# Antibody variants against a DUF1904 domain-containing protein

The target is a DUF1904 domain-containing protein from Gammaproteobacteria: MPHIRCRGMQRELVAAISETLVEQLAELTQAPAAHFTIEYIPAEFIATRFGGQAYPFIELFWFDRGQEMQDKAAQLITSVVKATAGNDVDVAIVVQPLARTGYYDNGQHY

The starting binder is an antibody Fv: VH: QVQLQESGPGLVKPSETLSLTCTVSGFPILPATLHWVRQAPGKGLEWLGVIFFGDVTDYNTPFTSRLTISVDTSKNQFSLKLSSVTAADTAVYYCARVRDLAFDHWGQGTLVTVSS VL: EIVLTQSPDFQSVTPKEKVTITCRASQSIDEYLHWYQQKPDQSPKLLIKHASELISGIPSRFSGSGSGTDFTLTINSLEAEDAATYYCQQAYEWPPTFGQGTKLEIK

Predicted structure:
């Protein structure tokens, strides 16, 4: 399950970070790397705190693992993005914790 | 070829800080997760902690106040510092890499003795 | 944290015999159990990951089985170089934990 949606980033940037992000998050969460999905989502930012300029906006959907683990995941994602996009790039991350019963795989929930 | 090599002083006095370095080769250090594990003489294996990308760390509960794990990417090294050591910290210290949730490569280990 | 209990703690064995080592987890860990071999004065070496997946380069006389709470490492025809201590390790949740070890010696 973990799903990662990337907006405000070039496709090439998302592709460049994807292997590192999956490997690191899989170990952090003790989950198989094969369970991870990363999506590139093209988006036009109409109004932002940067005068309408796009910025990395990342959503992490996962089963809830508590605040401490969530903080580590957010720090990890931020660092991976900055290492490729530039340390001065602002990165926003929204974590969407799901209940297991709210996720259906082939019609059956966890 | 993947290689990990521990280095540091073999003798540390009680109450001082144990400091070790692991030098890695044959794989990129930045995308790797690097762990420290120790083994007291004649005892089993004890996990100490891990460092993830971006200096994200996790430490085993008994060590959270004394342990620091860090990485120096310019030297392909990661390090362990364990403060306020006692004789109970005498052990062989290993650095190790995890892939697919398993410790797939280990350094040769270095014995650290805590003694007056 | 998850406690792993190995049996036996120690076994003296004859070459060519079949050896079985067990690991019991304090809760279900699905298949997230790994086996390591540690020869005297050496670092641990990964033998089997995910309960039953033999690591490339490890002799086929080694095999693993089990899921949930009960796991087994089998050496089908023991060789002298298999004298070592064997550890199981769970990767189901933090912190990673190891069994207490099973020492095999040659008679």
């Amino acid at each position: 399950m973990p799903h990662i949606r990337c907006r405000g980033m070039q496709r090439e940037l998302v592709a460049a970070i994807s292997e590192t992000l999956v490997e690191q998050l899989a170990e952090l969460t003790q989950a198989p790397a094969a369970h991870f999905t990363i999506e590139y989502i093209p988006a036009e930012f109409i109004a932002t705190r940067f005068g309408g300029q796009a910025y990395p906006f990342i959503e992490l959907f996962w089963f809830d693992r508590g605040q401490e683990m969530q903080d580590k995941a957010a720090q990890l994602i931020t660092s991976v993005v900055k290492a490729t996009a530039g340390n001065d790039v602002d990165v926003a991350i929204v974590v969407q914790p799901l209940a297991r019963t709210g996720y259906y795989d082939n019609g059956q929930h966890y | 070829q993947v290689q990990l090599q521990e280095s540091g002083p073999g003798l540390v006095k009680p109450s001082e800080t144990l400091s070790l370095t692991c030098t890695v080769s044959g794989f990129p250090i930045l995308p790797a997760t690097l762990h420290w594990v120790r083994q007291a003489p004649g005892k089993g294996l004890e996990w100490l902690g891990v460092i993830f990308f971006g200096d994200v760390t996790d430490y085993n509960t008994p060590f959270t106040s004394r342990l620091t794990i860090s990485v120096d990417t310019s030297k392909n090294q990661f390090s362990l510092k364990l403060s306020s050591v006692t004789a109970a910290d005498t052990a062989v210290y290993y650095c190790a890499r995890v892939r697919d949730l398993a410790f797939d490569h280990w350094g040769q280990g270095t014995l650290v003795t805590v003694s007056s | 944290e998850i406690v792993l209990t190995q049996s036996p703690d120690f076994q003296s064995v004859t070459p060519k015999e079949k050896v079985t080592i067990t690991c019991r987890a304090s809760q279900s860990i699905d298949e997230y159990l790994h086996w390591y071999q540690q020869k005297p004065d050496q670092s641990p070496k990964l033998l089997i990951k995910h309960a039953s997946e033999l690591i490339s380069g490890i002799p086929s006389r080694f095999s693993g089985s089990g899921s949930g709470t009960d796991f087994t490492l089998t050496i089908n025809s023991l060789e002298a170089e298999d004298a070592a201590t064997y550890y199981c390790q769970q990767a189901y949740e933090w912190p990673p934990t190891f069994g207490q070890g099973t020492k095999l010696e040659i008679k």

The site is mostly helical. It comprises T20, E23, Q24, A26, E27 and L28, the loop residue Q30, and a second stretch with M69, K72, Q75, L76, S79, V80 and A83.

Target residues carry no prefix, while H: and L: mark the binder's heavy and light chains, each numbered sequentially. Every structure and effect described here is computed, not measured. Each step modifies the working design, the highest-ranked variant so far.

## L:Y92→F

L:Y92, in CDR-L3, only grazes Q30. Does removing its hydroxyl matter?

Predicted affinity is essentially unchanged, and the working design stays. Phenylalanine grazes Q30 too, suggesting that the hydroxyl contributes little.

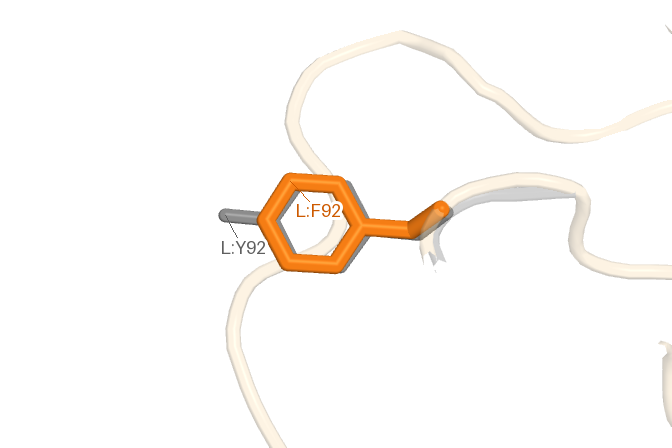
L:Y92→F has no target residue near enough to draw; close-ups show old side chains in gray, new ones in orange and target residues in blue. Here and below, any dashes link polar atoms that lie close in one sampled model; the discussion ignores those that don't recur across predictions.

## H:T33→I + H:V98→S + L:A91→S

H:T33 in CDR-H1 hydrogen-bonds to E27, H:V98 in CDR-H3 rests against it, and L:A91 brushes Q30. What happens when the heavy-chain pair trade polar and nonpolar roles and L:A91 gains a hydroxyl?

Predicted affinity is far higher, and this becomes the working design. H:I33 lies against Q24 and E27, while H:S98 and the backbones of H:D100 and H:L101 hydrogen-bond to E27. L:S91 remains peripheral. The bonds from H:H35 to E27 and H:A32 to Q24 disappear.

Glutamate may be better served by donors around its carboxylate and hydrocarbon along its stem, though no single change can take the credit.

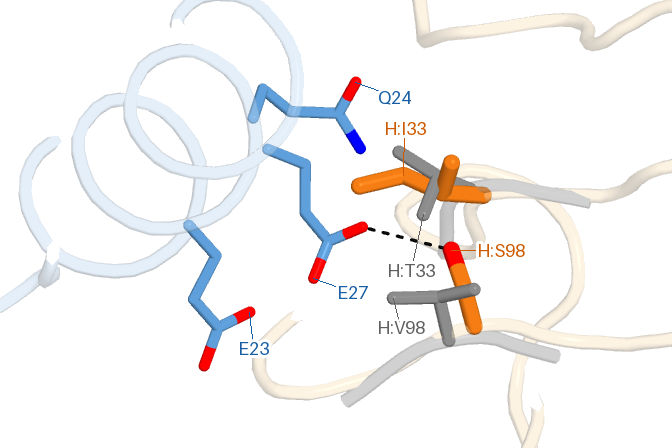
H:T33→I + H:V98→S with E23, Q24 and E27.

## L:Y32→A + L:S91→T

L:Y32 in CDR-L1 now skims Q30 and P32, and L:S91 skims Q30. How does the design take losing a ring and adding a methyl?

It scores above the working design, and both changes are kept. L:A32 has no stable target contact, L:T91 still skims Q30, and the H:R99 backbone gains a bond to E27. The benefit may be indirect, through the seating of CDR-H3.

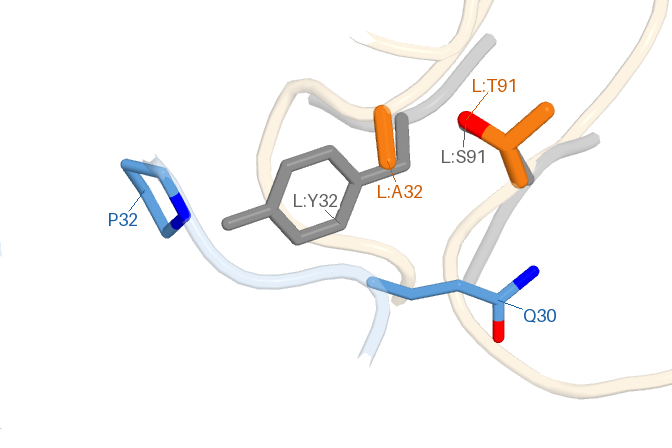
L:Y32→A + L:S91→T with Q30 and P32.

## L:W94→S

L:W94 in CDR-L3 covers L28 and Q30, hydrogen-bonds to the L28 backbone, and bonds to Q30 through its own backbone. Can serine stand in?

The variant scores about level and is not adopted. Serine retains only the backbone bond to Q30, and neighboring L:E93 loses its bond to that residue. Despite its contacts, the indole appears dispensable.

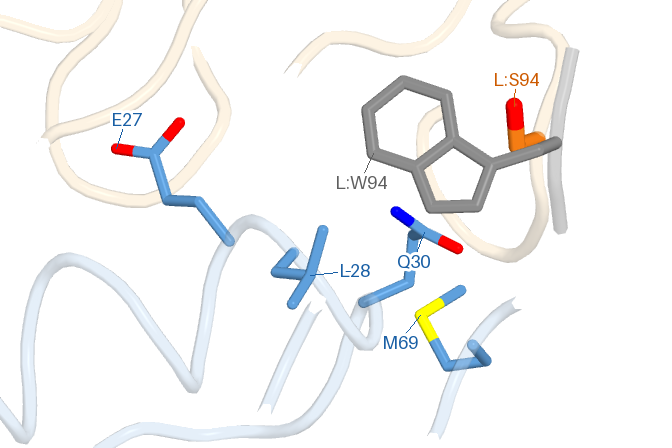
L:W94→S with E27, L28, Q30 and M69.

## H:A32→Q + H:F53→V + L:E93→Y

H:F53 in CDR-H2 nestles among T20, Q24, S79, V80 and A83. H:A32 grazes Q24, and the L:E93 backbone bonds to Q30. What comes of shrinking the phenylalanine and enlarging the others?

Predicted affinity is far lower, so the changes are dropped. H:V53 no longer reaches T20 or A83, while the other two positions keep their contacts. Lost nonpolar coverage is the likeliest cause, although it is not tested alone.

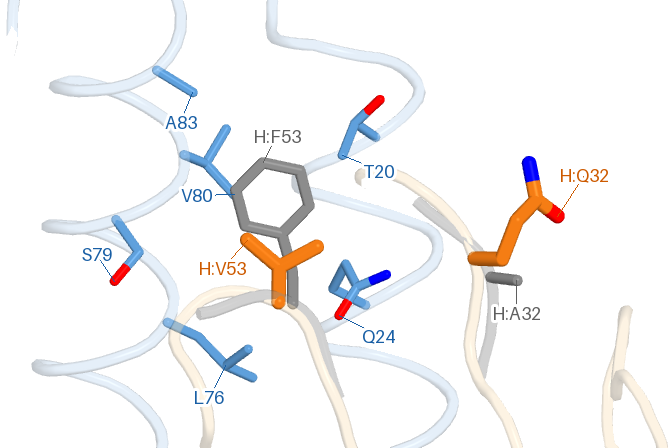
H:F53→V + H:A32→Q with T20, Q24, L76, S79, V80 and A83.

## H:G54→A + L:T91→A

H:G54 lightly touches S79, as L:T91 does Q30. How does alanine fare at both?

The pair is computed to be unfavorable and is set aside. Both light touches persist, but backbone bonds from H:R99 to E27 and L:E93 to Q30 vanish, and H:D100 sits near the like-charged E27. Either change might shift the loops.

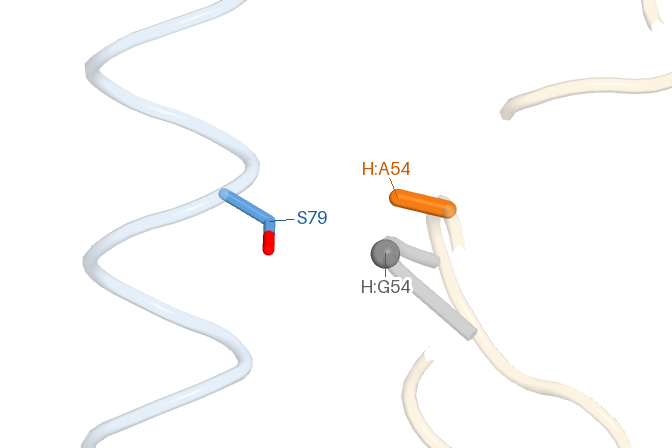
H:G54→A with S79.

## H:T57→Y + L:W94→Q

The H:T57 backbone bonds to K72, and L:W94 lies over L28 and Q30. What if the first gains a ring and the second loses one?

This scores below the working design, which stands. H:Y57 keeps its bond. L:Q94 only leans on Q30, and the CDR-L3 hydrogen bonds are gone. Since serine shed many of the same contacts harmlessly, these losses do not clearly explain the result.

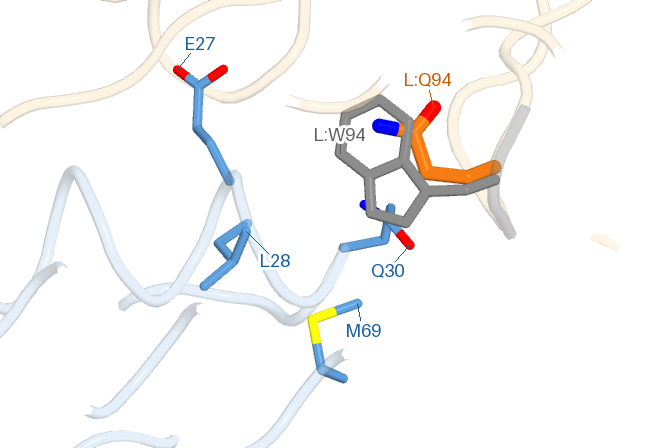
L:W94→Q with E27, L28, Q30 and M69.

## H:I33→L

H:I33 presses against Q24 and E27. Does the interface distinguish it from its isomer?

Leucine scores far below isoleucine, which stays. It touches the same residues, but E27 loses its bonds to the H:R99 and H:D100 backbones while regaining one to H:H35. Isoleucine's particular shape probably helps hold E27 against CDR-H3.

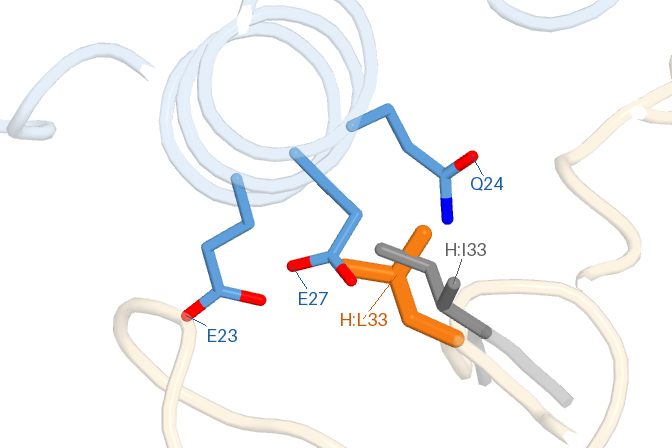
H:I33→L with E23, Q24 and E27.

## H:I33→T + H:D100→K + H:L101→K

H:I33 contacts Q24 and E27, the H:D100 backbone bonds to E27, and H:L101 contacts E27 and Q30. How do a hydroxyl and two positive charges suit this acidic spot?

They are computed to be strongly unfavorable and are discarded. H:T33 hydrogen-bonds to Q24 and H:K101 to the target's A31 backbone, but neither lysine forms a salt bridge, and H:R99 loses its E27 bond. Fit around E27 seems to matter more than opposite charge.

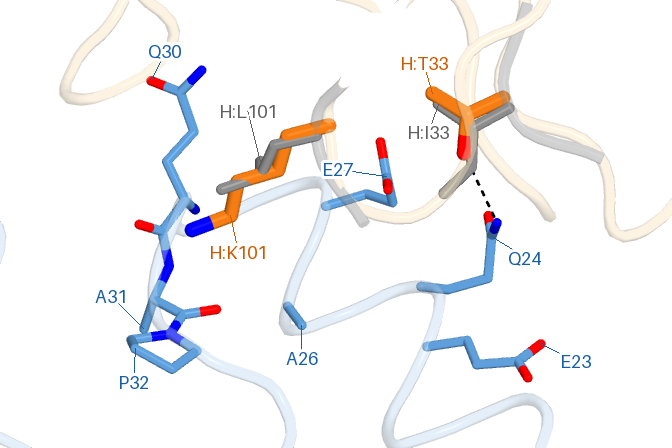
H:L101→K + H:I33→T with target residues including Q24, E27, Q30 and A31.

## H:P31→Q + H:F53→S + H:T57→E

H:P31 and H:T57 make backbone bonds to Q24 and K72 respectively, while H:F53 spans both helical stretches. What do three polar replacements bring?

Predicted affinity is much lower, and none is kept. H:S53 retains only its backbone bond to Q24, H:E57 scarcely reaches K72, and E27 loses backbone partners in CDR-H3. New contacts, including H:Q31 against T20 and a salt bridge from H:R99 to E23, apparently cannot compensate.

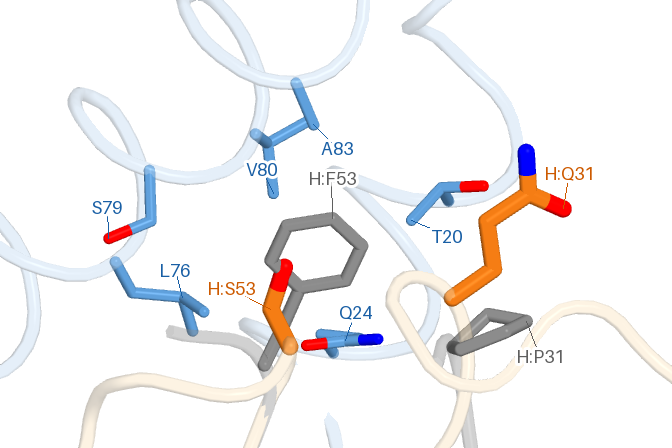
H:F53→S + H:P31→Q with T20, Q24, L76, S79, V80 and A83.

## H:F52→Q

H:F52 in CDR-H2 sits against E27, L28 and L76. How does an amide compare?

Glutamine scores far below phenylalanine, which remains. The complex cannot be modelled reliably, so its new contacts are unknown. The two target leucines plausibly need a nonpolar partner.

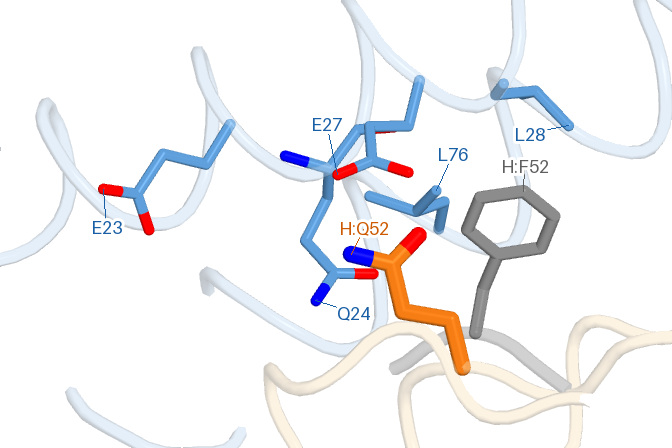
H:F52→Q laid onto the earlier design's pose, with E23, Q24, E27, L28 and L76.

## H:T57→W + H:R99→D + L:W94→H

The H:T57 and H:R99 backbones bond to K72 and E27 respectively, and L:W94 covers L28 and Q30. What follows from two new rings and a charge reversal?

The combination is computed to be highly unfavorable and is dropped. No dependable binding arrangement emerges. Aspartate might repel E27, but the three effects cannot be separated.

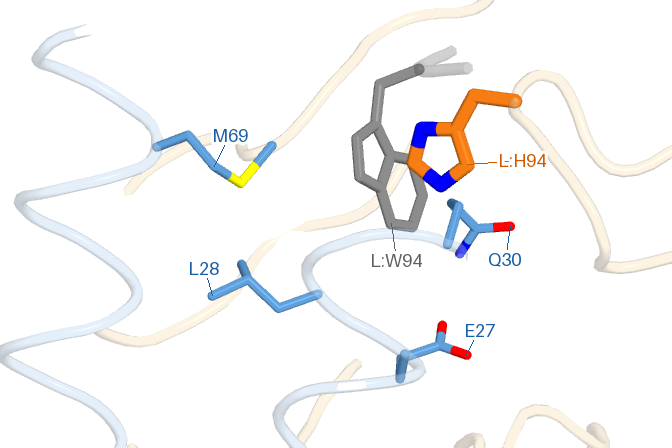
L:W94→H with E27, L28, Q30 and M69.

## H:D58→I

H:D58 in CDR-H2 forms a salt bridge with K72 and lies near E68. What happens without its charge?

Predicted affinity is higher, and isoleucine joins the working design. It rests against K72. Nonpolar contact with lysine's long chain, plus relief from E68 repulsion, probably outweighs the lost bridge.

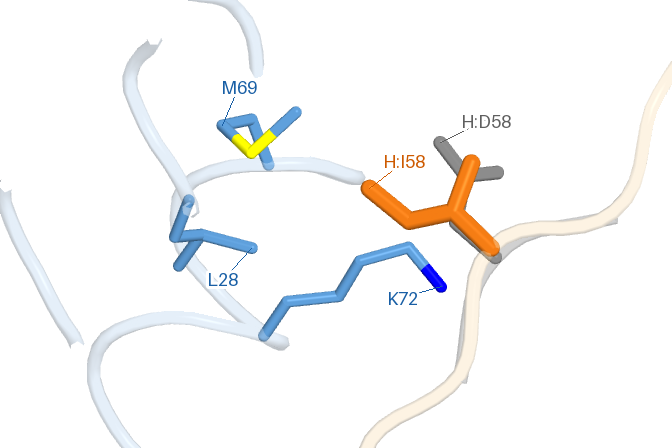
H:D58→I with L28, M69 and K72.

## H:F52→Y

H:F52 still contacts E27, L28 and L76. What does adding a hydroxyl do?

Tyrosine scores far below the working design and is rejected. It keeps those contacts and adds hydrogen bonds to the E27 and L28 backbones, so contacts alone do not explain the drop. Burying a polar group may be costly here, consistent with the glutamine result.

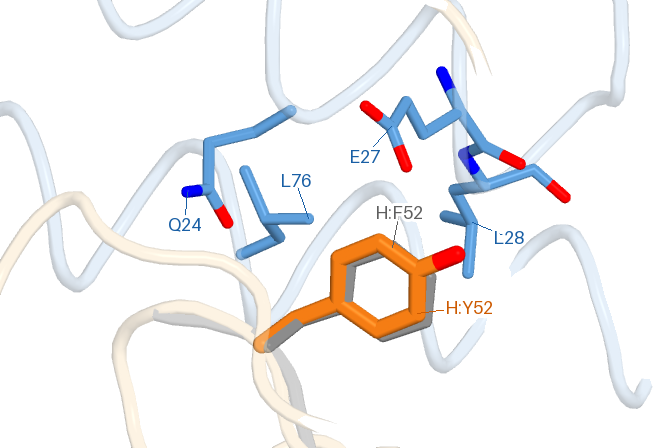
H:F52→Y with Q24, E27, L28 and L76.

## H:G54→H + H:R99→L

H:G54 brushes S79, and H:R99 now only brushes E27. How do histidine and leucine fare at these margins?

Predicted affinity is lower, and the working design stands. Both contacts stay faint and H:L101 gains a backbone bond to E27, leaving no obvious cause. CDR-H2 may need glycine's backbone freedom, though neither glycine replacement is tested alone.

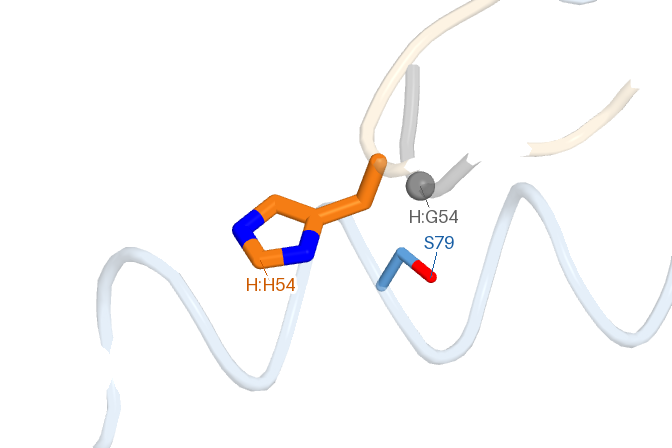
H:G54→H with S79.

## The final design and what the target favors

The best design carries H:T33→I + H:D58→I + H:V98→S + L:Y32→A + L:A91→T. It scores far above the start, with a confidently predicted interface.

Its sequence is: VH: QVQLQESGPGLVKPSETLSLTCTVSGFPILPAILHWVRQAPGKGLEWLGVIFFGDVTIYNTPFTSRLTISVDTSKNQFSLKLSSVTAADTAVYYCARSRDLAFDHWGQGTLVTVSS VL: EIVLTQSPDFQSVTPKEKVTITCRASQSIDEALHWYQQKPDQSPKLLIKHASELISGIPSRFSGSGSGTDFTLTINSLEAEDAATYYCQQTYEWPPTFGQGTKLEIK

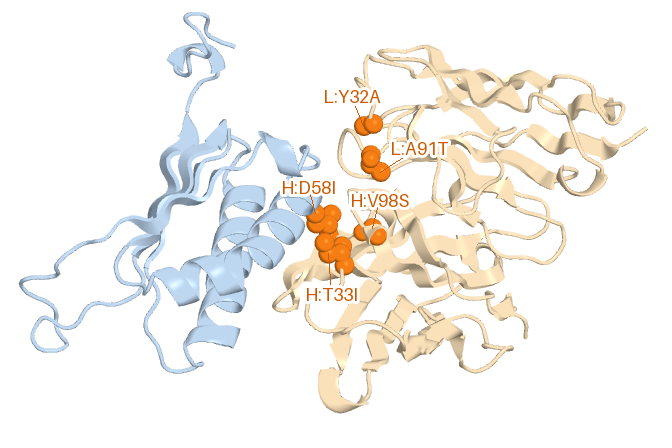
The final complex, with the target pale blue, the binder pale orange and side chains that differ from the start as orange spheres.

The predictions favor a largely nonpolar CDR-H2 across the helices: H:F52 on L28 and L76, H:F53 reaching from T20 to A83, and H:V56 and H:I58 along K72. Around E27, they favor isoleucine at H:33, together with hydrogen bonds from the small H:S98 and the CDR-H3 backbone. The light chain meets L28 and Q30 and is more tolerant, accepting L:F92 or L:S94 and favoring L:A32 paired with L:T91.

They disfavor polar groups at H:52, leucine at H:33, and combinations that shrink H:F53, replace H:G54 or put new charges in CDR-H3. In these models, extra hydrogen bonds and salt bridges are no substitute for side chains that fit.